Q: Which surface does the binder cover on this target, a GNAT family acetyltransferase?

Target sequence: MIREALPGDAPELGKLIILAMDDLAAKFVGSSDPNDAVPLFQKFAALPANQYSYENTLVYEDEEGVCGMINAYDGANLETLRTPFLDYLDKTYGFKHSPENETQSGEYYLDCISVSPRKQGKGIGKELIKAMIDHAVSRGQHTLGLLVNKENLKAEKLYAGLGFKTVEEVDFMGGRYYHMSNTELMH

Starting minibinder: NITEDELRWFVRQVVEIFFSDGGELSEERRKAYSAMIESLKRLAERNGFSAETVREIAAEERAKL

A model of the two together, with the target as the first chain:
């Protein structure tokens, strides 16, 4: 069901990432349509050592293929991991903004989670989060962090039920987010 | 498994990200480039290629720019 992603998963990963990012993805490519960003995320999902890399991703796979994903990385590596993405955006789409820091040293950052619309409501998102928590613990991480849009009450409630607690509010790319943290991994 | 053509495609993508404008890399960009290349060397070795093949392809692709 859940496995580490491979470079060959990139076509599906790019589509799943867009579902999670929506209008934010469109901003990166200077479009009003998030779907115009699918090739961008397919490219970076196939490459190593970047925020959206298969190296940082678990996938949920069933008989019909990959239908869910979760992506996370060490927040201390944010600048190194986002540099190739931001450089490409500047050169290719003229995107010159320097986004706020979405994460920081001291947490394993859950960047993206997405479940195909046809598979929603089946607990797949919760399974992916639990699997990523186990993965992070196996790598010696003691704290997980994430940003959740303040308007996304369903996701916030899901994270709270899994032990995440709001520690601050932050601005990111024009939105207001709760920074939620889970430090109960070390019981 | 990946083919040699696929490995070359991956290396070319990385080279183009960092060197298509002909400029020198800042320290942060050099660190990011090195991280991507080192990861491609590991991918290559898992698929029956050498790390040196990745270096050779990167040099070839840089020369085309």
């Amino acid at each position: 069901m859940i496995r580490e992603a491979l470079p060959g998963d990139a076509p599906e990963l790019g589509k799943l990432i867009i579902l999670a990012m929506d209008d934010l993805a469109a901003k990166f490519v200077g479009s009003s349509d998030p779907n115009d960003a699918v090739p961008l995320f397919q490219k970076f999902a196939a490459l190593p050592a970047n925020q959206y890399s298969y190296e940082n991703t678990l996938v949920y796979e069933d008989e019909e293929g990959v239908c869910g994903m979760i992506n996370a990385y060490d927040g201390a590596n944010l600048e190194t991991l986002r540099t190739p993405f931001l450089d490409y955006l500047d050169k290719t789409y003229g995107f010159k903004h320097s986004p706020e820091n979405e994460t920081q040293s001291g947490e394993y950052y859950l960047d993206c989670i997405s479940v195909s619309p046809r598979k929603q409501g089946k607990g797949i998102g919760k399974e992916l989060i639990k699997a990523m928590i186990d993965h992070a613990v196996s790598r010696g991480q003691h704290t997980l962090g994430l940003l959740v849009n303040k308007e996304n009450l369903k996701a916030e409630k899901l994270y709270a039920g899994l032990g995440f607690k709001t520690v601050e509010e932050v601005d990111f790319m024009g939105g207001r987010y709760y920074h939620m943290s889970n430090t109960e991994l070390m019981h | 498994n990946i083919t040699e053509d696929e490995l070359r495609w991956f290396v070319r993508q990385v080279v183009e990200i960092f060197f298509s404008d002909g400029g020198e890399l800042s320290e942060e960009r050099r660190k990011a480039y090195s991280a991507m290349i080192e990861s491609l060397k590991r991918l290559a070795e898992r698929n029956g290629f050498s790390a040196e093949t990745v270096r050779e392809i990167a040099a070839e692709e840089r020369a085309k720019l």

A: Two binder helices lie across a patch formed by target helices and loops. Its middle is largely nonpolar, with Phe44, Leu47, Pro48 and Pro84, and its polar rim includes Lys43, Glu55, Thr83, Asp87 and Lys91. All structures and binding outcomes here are predicted from models of the complex, not measured.

Q: Each candidate is compared with its parent, the best design so far. What does mutating the binder's phenylalanine 10 to glutamate do?

A: The modelled interaction stays about the same. Either side chain only grazes the target's Pro7, Ala46 and Leu47. Elsewhere, binder Trp9 gains contact with target Ala46 while binder Asp21 loses its packing against target Lys91. The parent stays.

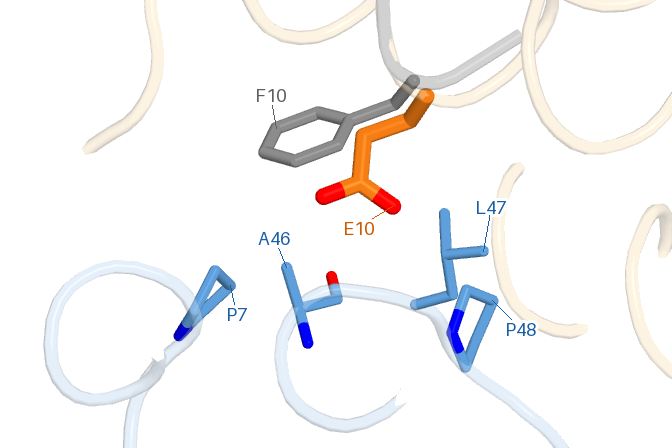
Phenylalanine 10 to glutamate near target Pro7, Ala46, Leu47 and Pro48, with the old side chain gray, the new one orange and target residues blue. Dashes in these pictures mark polar contacts in a single prediction; the text follows the consensus of the predictions, so the two can differ.

Q: And phenylalanine 18 to tyrosine?

A: This is predicted to weaken binding greatly. Phe18, in the first helix, rests on the target's Pro84, whereas the candidate cannot be placed reliably. The added hydroxyl may be too bulky or polar for that spot.

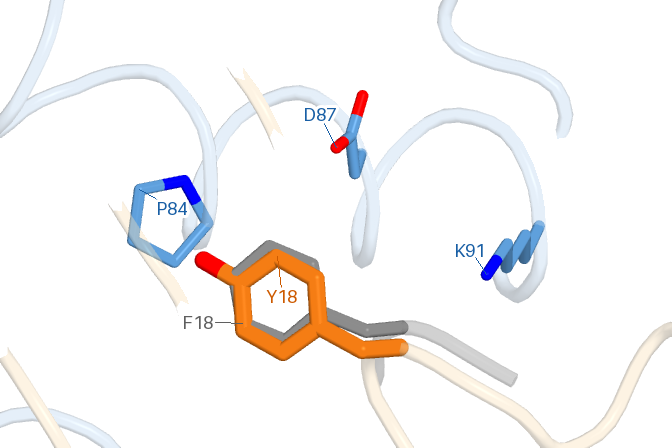
Phenylalanine 18 to tyrosine beside target Pro84, Asp87 and Lys91.

Q: What about isoleucine 2 to valine?

A: The candidate is expected to be a stronger binder, and it becomes the parent. Neither residue makes lasting contact with the target from this terminal loop. Binder Phe10 now nestles against target Leu47, so the effect may be indirect.

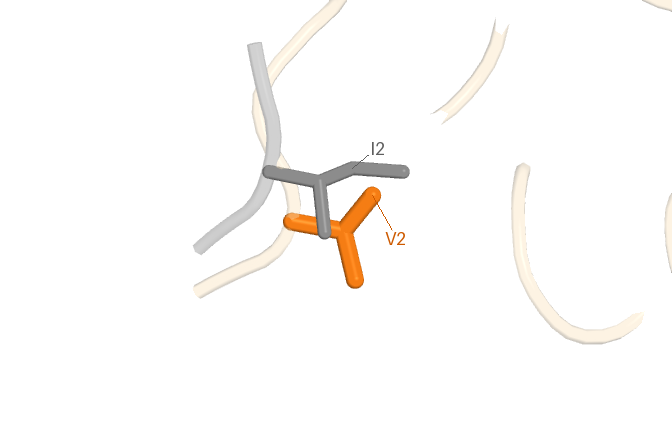
Isoleucine 2 to valine, with no target residue close enough to draw.

Q: Isoleucine 17 to methionine?

A: The modelled interaction gets much weaker. Ile17, in the first helix, fits against the target's Lys43, Phe44 and Pro84. Methionine keeps the latter two but loses Lys43, and binder Phe10 and Met36 both slip off target Leu47. Isoleucine's compact, branched shape seems to matter.

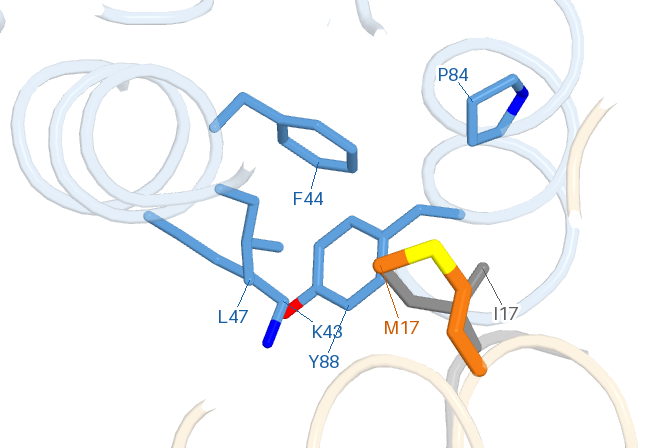
Isoleucine 17 to methionine among target Lys43, Phe44, Leu47, Pro84 and Tyr88.

Q: How does leucine 43 to valine fare in the binder's second helix?

A: It is predicted to weaken binding. Both residues merely brush the target's Tyr54, but binder Phe10 loses its hold on target Pro7. The longer leucine may help support that edge of the interface.

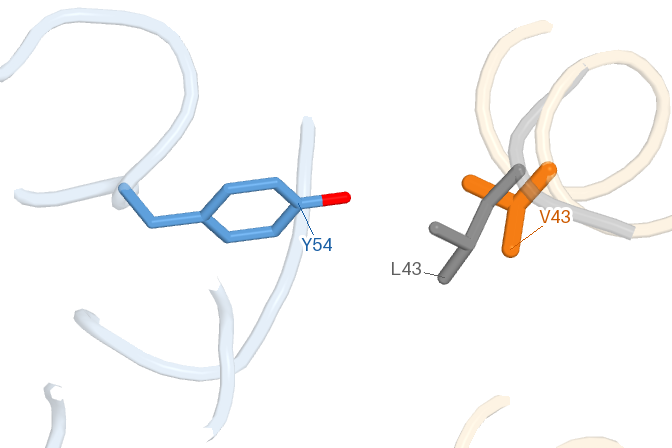
Leucine 43 to valine near target Tyr54.

Q: What happens with isoleucine 17 to glutamine?

A: This candidate is expected to be a far weaker binder, and it has no dependable bound arrangement. Glutamine, like methionine, lacks isoleucine's branching near the backbone, and it would also bring a polar amide against the target's Phe44 and Pro84.

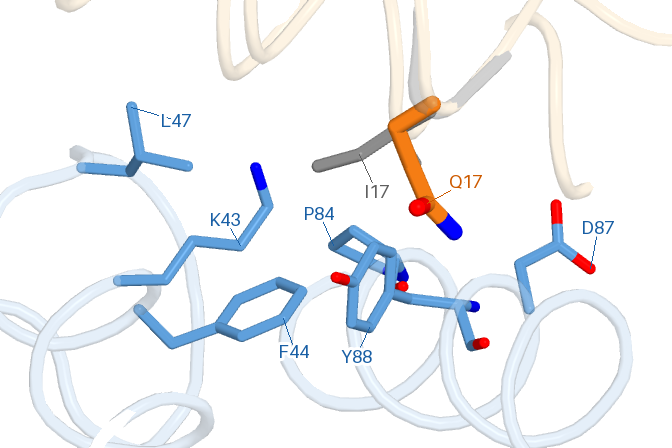
Isoleucine 17 to glutamine, overlaid on the parent's pose, near target Lys43, Phe44, Leu47 and Pro84.

Q: And arginine 29 to alanine?

A: Predicted binding hardly changes, so the parent stays. Arg29, in the second helix, forms a salt bridge with the target's Asp87 but also sits near the positive Lys91. Alanine removes both attraction and repulsion, which may offset each other.

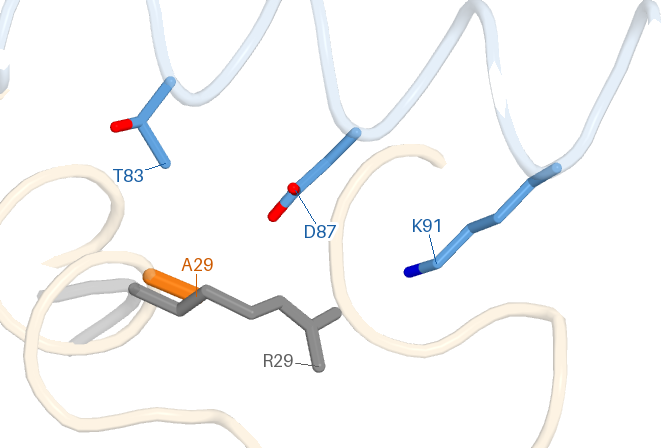
Arginine 29 to alanine near target Thr83, Asp87 and Lys91.

Q: What does phenylalanine 10 to glutamate do in the present parent?

A: Here the modelled interaction gets weaker. Phe10 now lies against the target's Pro7 and Leu47, which glutamate only skims. Fresh contacts from binder Trp9 and Met36 do not make up for it. The ring probably had little to lose in the starting design, so one mutation can have different effects in different parents.

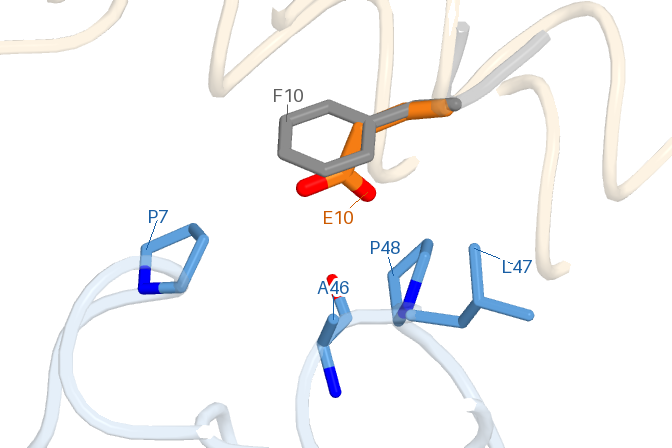
Phenylalanine 10 to glutamate beside target Pro7, Ala46, Leu47 and Pro48.

Q: Arginine 29 to lysine?

A: The candidate is expected to bind about as well as the parent, which is retained. Lysine keeps the salt bridge to target Asp87 and avoids the close approach to Lys91. Since alanine also makes little difference, this position appears tolerant.

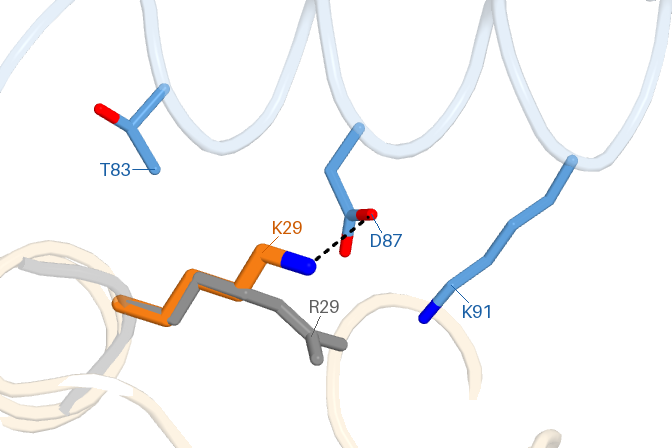
Arginine 29 to lysine near target Thr83, Asp87 and Lys91.

Q: What about phenylalanine 18 to methionine?

A: Binding is predicted to weaken sharply. Methionine loses the contact with target Pro84 and finds no stable partner, although binder Tyr33 moves onto that proline. Taken with tyrosine, this suggests that the site prefers an unsubstituted aromatic ring.

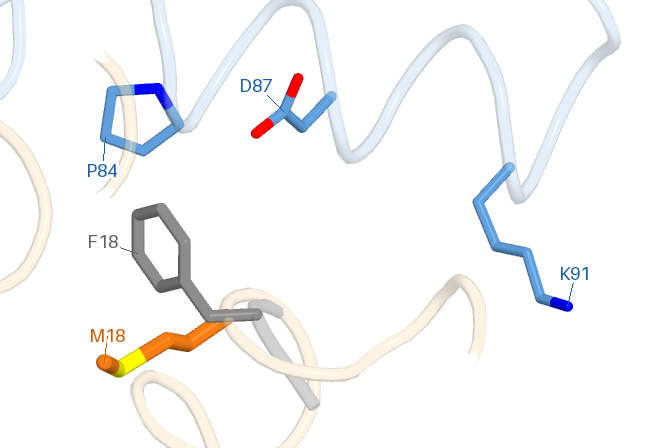
Phenylalanine 18 to methionine beside target Pro84, Asp87 and Lys91.

Q: And glutamate 28 to glutamine?

A: This mutation is predicted to strengthen binding and is carried forward. In the parent, Glu28 of the second helix makes only glancing contact with the target's Glu79 and Thr83. Glutamine settles against Glu79 and hydrogen bonds to its backbone and to Thr83. A neutral amide can donate hydrogen bonds and escapes repulsion from Glu79, which plausibly explains the gain.

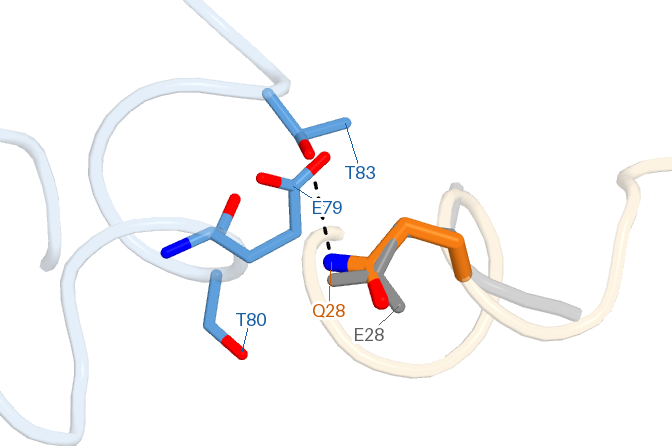
Glutamate 28 to glutamine near target Glu79, Thr80 and Thr83.

Q: How does aspartate 21 to tryptophan compare?

A: The modelled interaction is essentially unchanged, and the parent stays. Asp21, in the loop after the first helix, scarcely reaches the target's Lys91. Tryptophan leans on that lysine, but contact at this rim seems to add little.

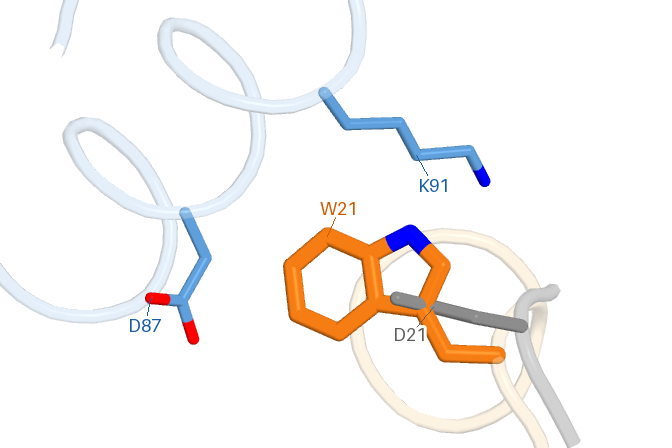
Aspartate 21 to tryptophan near target Asp87 and Lys91.

Q: Serine 39 to threonine?

A: A much weaker binder is expected. Ser39, in the second helix, sits against the target's Pro48 and hydrogen bonds to Glu55. The threonine candidate yields no trustworthy complex, perhaps because its extra methyl group crowds a tight space.

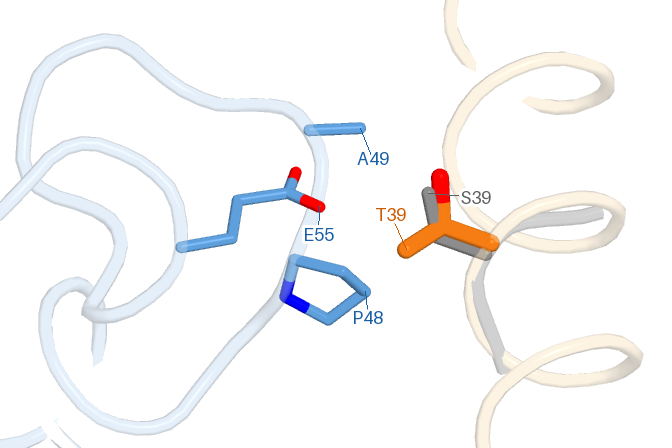
Serine 39 to threonine beside target Pro48, Ala49 and Glu55.

Q: What does valine 14 to lysine do?

A: It is predicted to weaken binding severely, leaving the binder's placement uncertain. Val14, in the first helix, only lightly touches target Leu47, so lost contact explains little. A long, charged side chain may disturb the nonpolar surroundings or the binder's own fold.

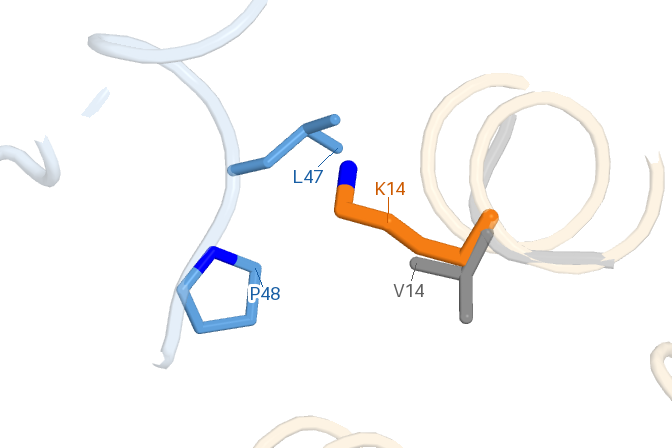
Valine 14 to lysine, overlaid on the parent's pose, near target Leu47 and Pro48.

Q: And aspartate 21 to glutamate?

A: Expected binding stays level, so the mutation is not kept. The longer side chain reaches target Lys91 and rests against it, but as with tryptophan, this brings no clear benefit.

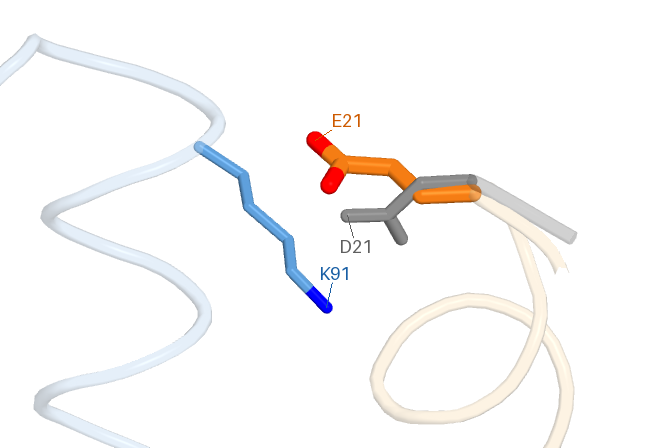
Aspartate 21 to glutamate near target Lys91.

Q: What about alanine 35 to valine?

A: The modelled interaction is much the same, and the parent stands. Ala35, in the second helix, is just within reach of the target's Ala49 and Thr80. Valine makes firmer contact with Thr80, so there appears to be spare room but little to gain.

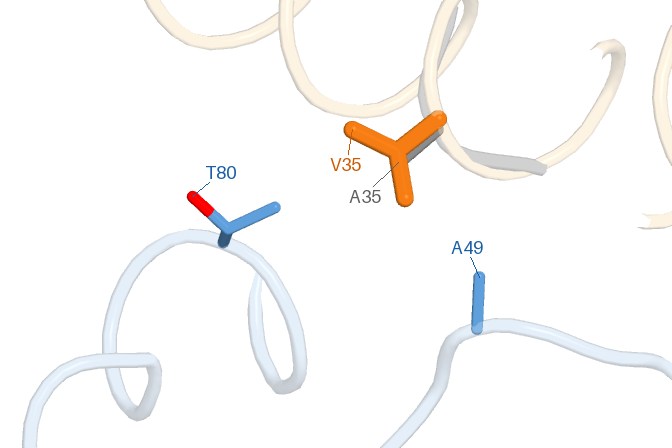
Alanine 35 to valine near target Ala49 and Thr80.

Q: Serine 39 to glycine?

A: The modelled interaction gets stronger, and this candidate becomes the parent. Glycine gives up serine's packing against target Pro48 and its hydrogen bond to Glu55, while binder Arg42 gains a salt bridge to Glu55. Considering threonine too, less bulk seems to suit this site, perhaps by letting the arginine reach its partner.

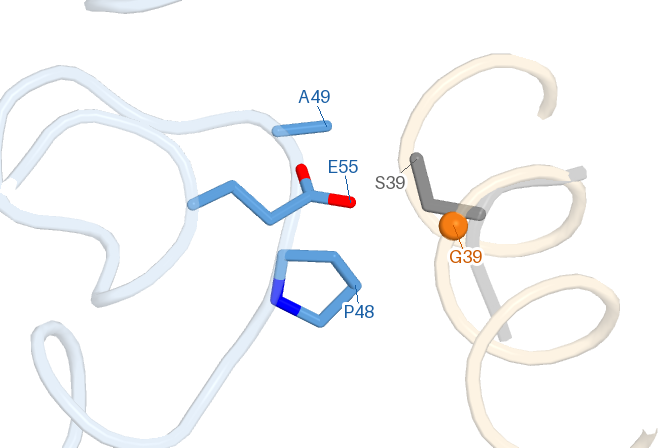
Serine 39 to glycine beside target Pro48, Ala49 and Glu55.

Q: And serine 20 to glutamine?

A: Binding is predicted to remain about equal, so serine stays. This loop residue hydrogen bonds to the target's Lys91, whereas glutamine has no consistent partner. That bond appears dispensable.

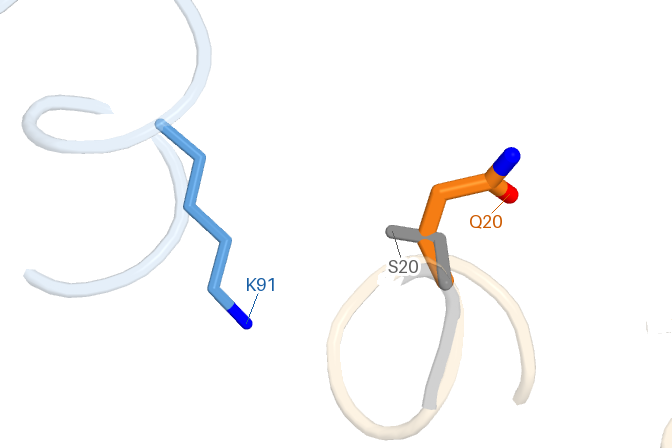
Serine 20 to glutamine near target Lys91.

Q: Which design comes out best overall?

A: The one combining isoleucine 2 to valine, glutamate 28 to glutamine and serine 39 to glycine. It is expected to be a far stronger binder than the starting design, and its interface is modelled with confidence.

Final sequence: NVTEDELRWFVRQVVEIFFSDGGELSEQRRKAYSAMIEGLKRLAERNGFSAETVREIAAEERAKL

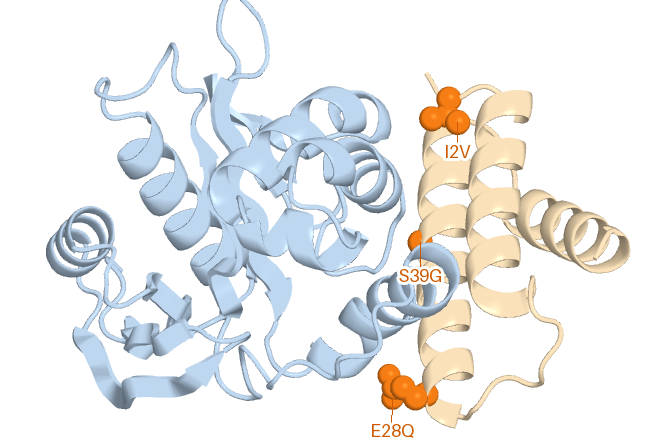
The whole final complex, with the target pale blue, the binder pale orange and side chains that differ from the start as orange spheres.

Q: What does this target want from a binder?

A: The predictions favor a closely fitted nonpolar center: binder Ile17 against target Lys43, Phe44 and Pro84, binder Phe18 on Pro84, and binder Phe10 on Pro7 and Leu47. Binder Gln13, Met36 and Leu40 also line the interface, though no mutation tests them.

Around that center, the models prefer neutral glutamine at binder position 28, facing target Glu79 and Thr83, and glycine at 39, with Arg42 pairing with target Glu55. Valine at 2 and leucine at 43 are also favored, perhaps indirectly. Binder positions 20, 21, 29 and 35 tolerate the replacements tried, without predicted gain.

The predictions argue against methionine or glutamine at 17, tyrosine or methionine at 18, lysine at 14, extra bulk at 39, and glutamate at 10 once the ring there is seated. Even a similar side chain can be a poor substitute where the fit is close.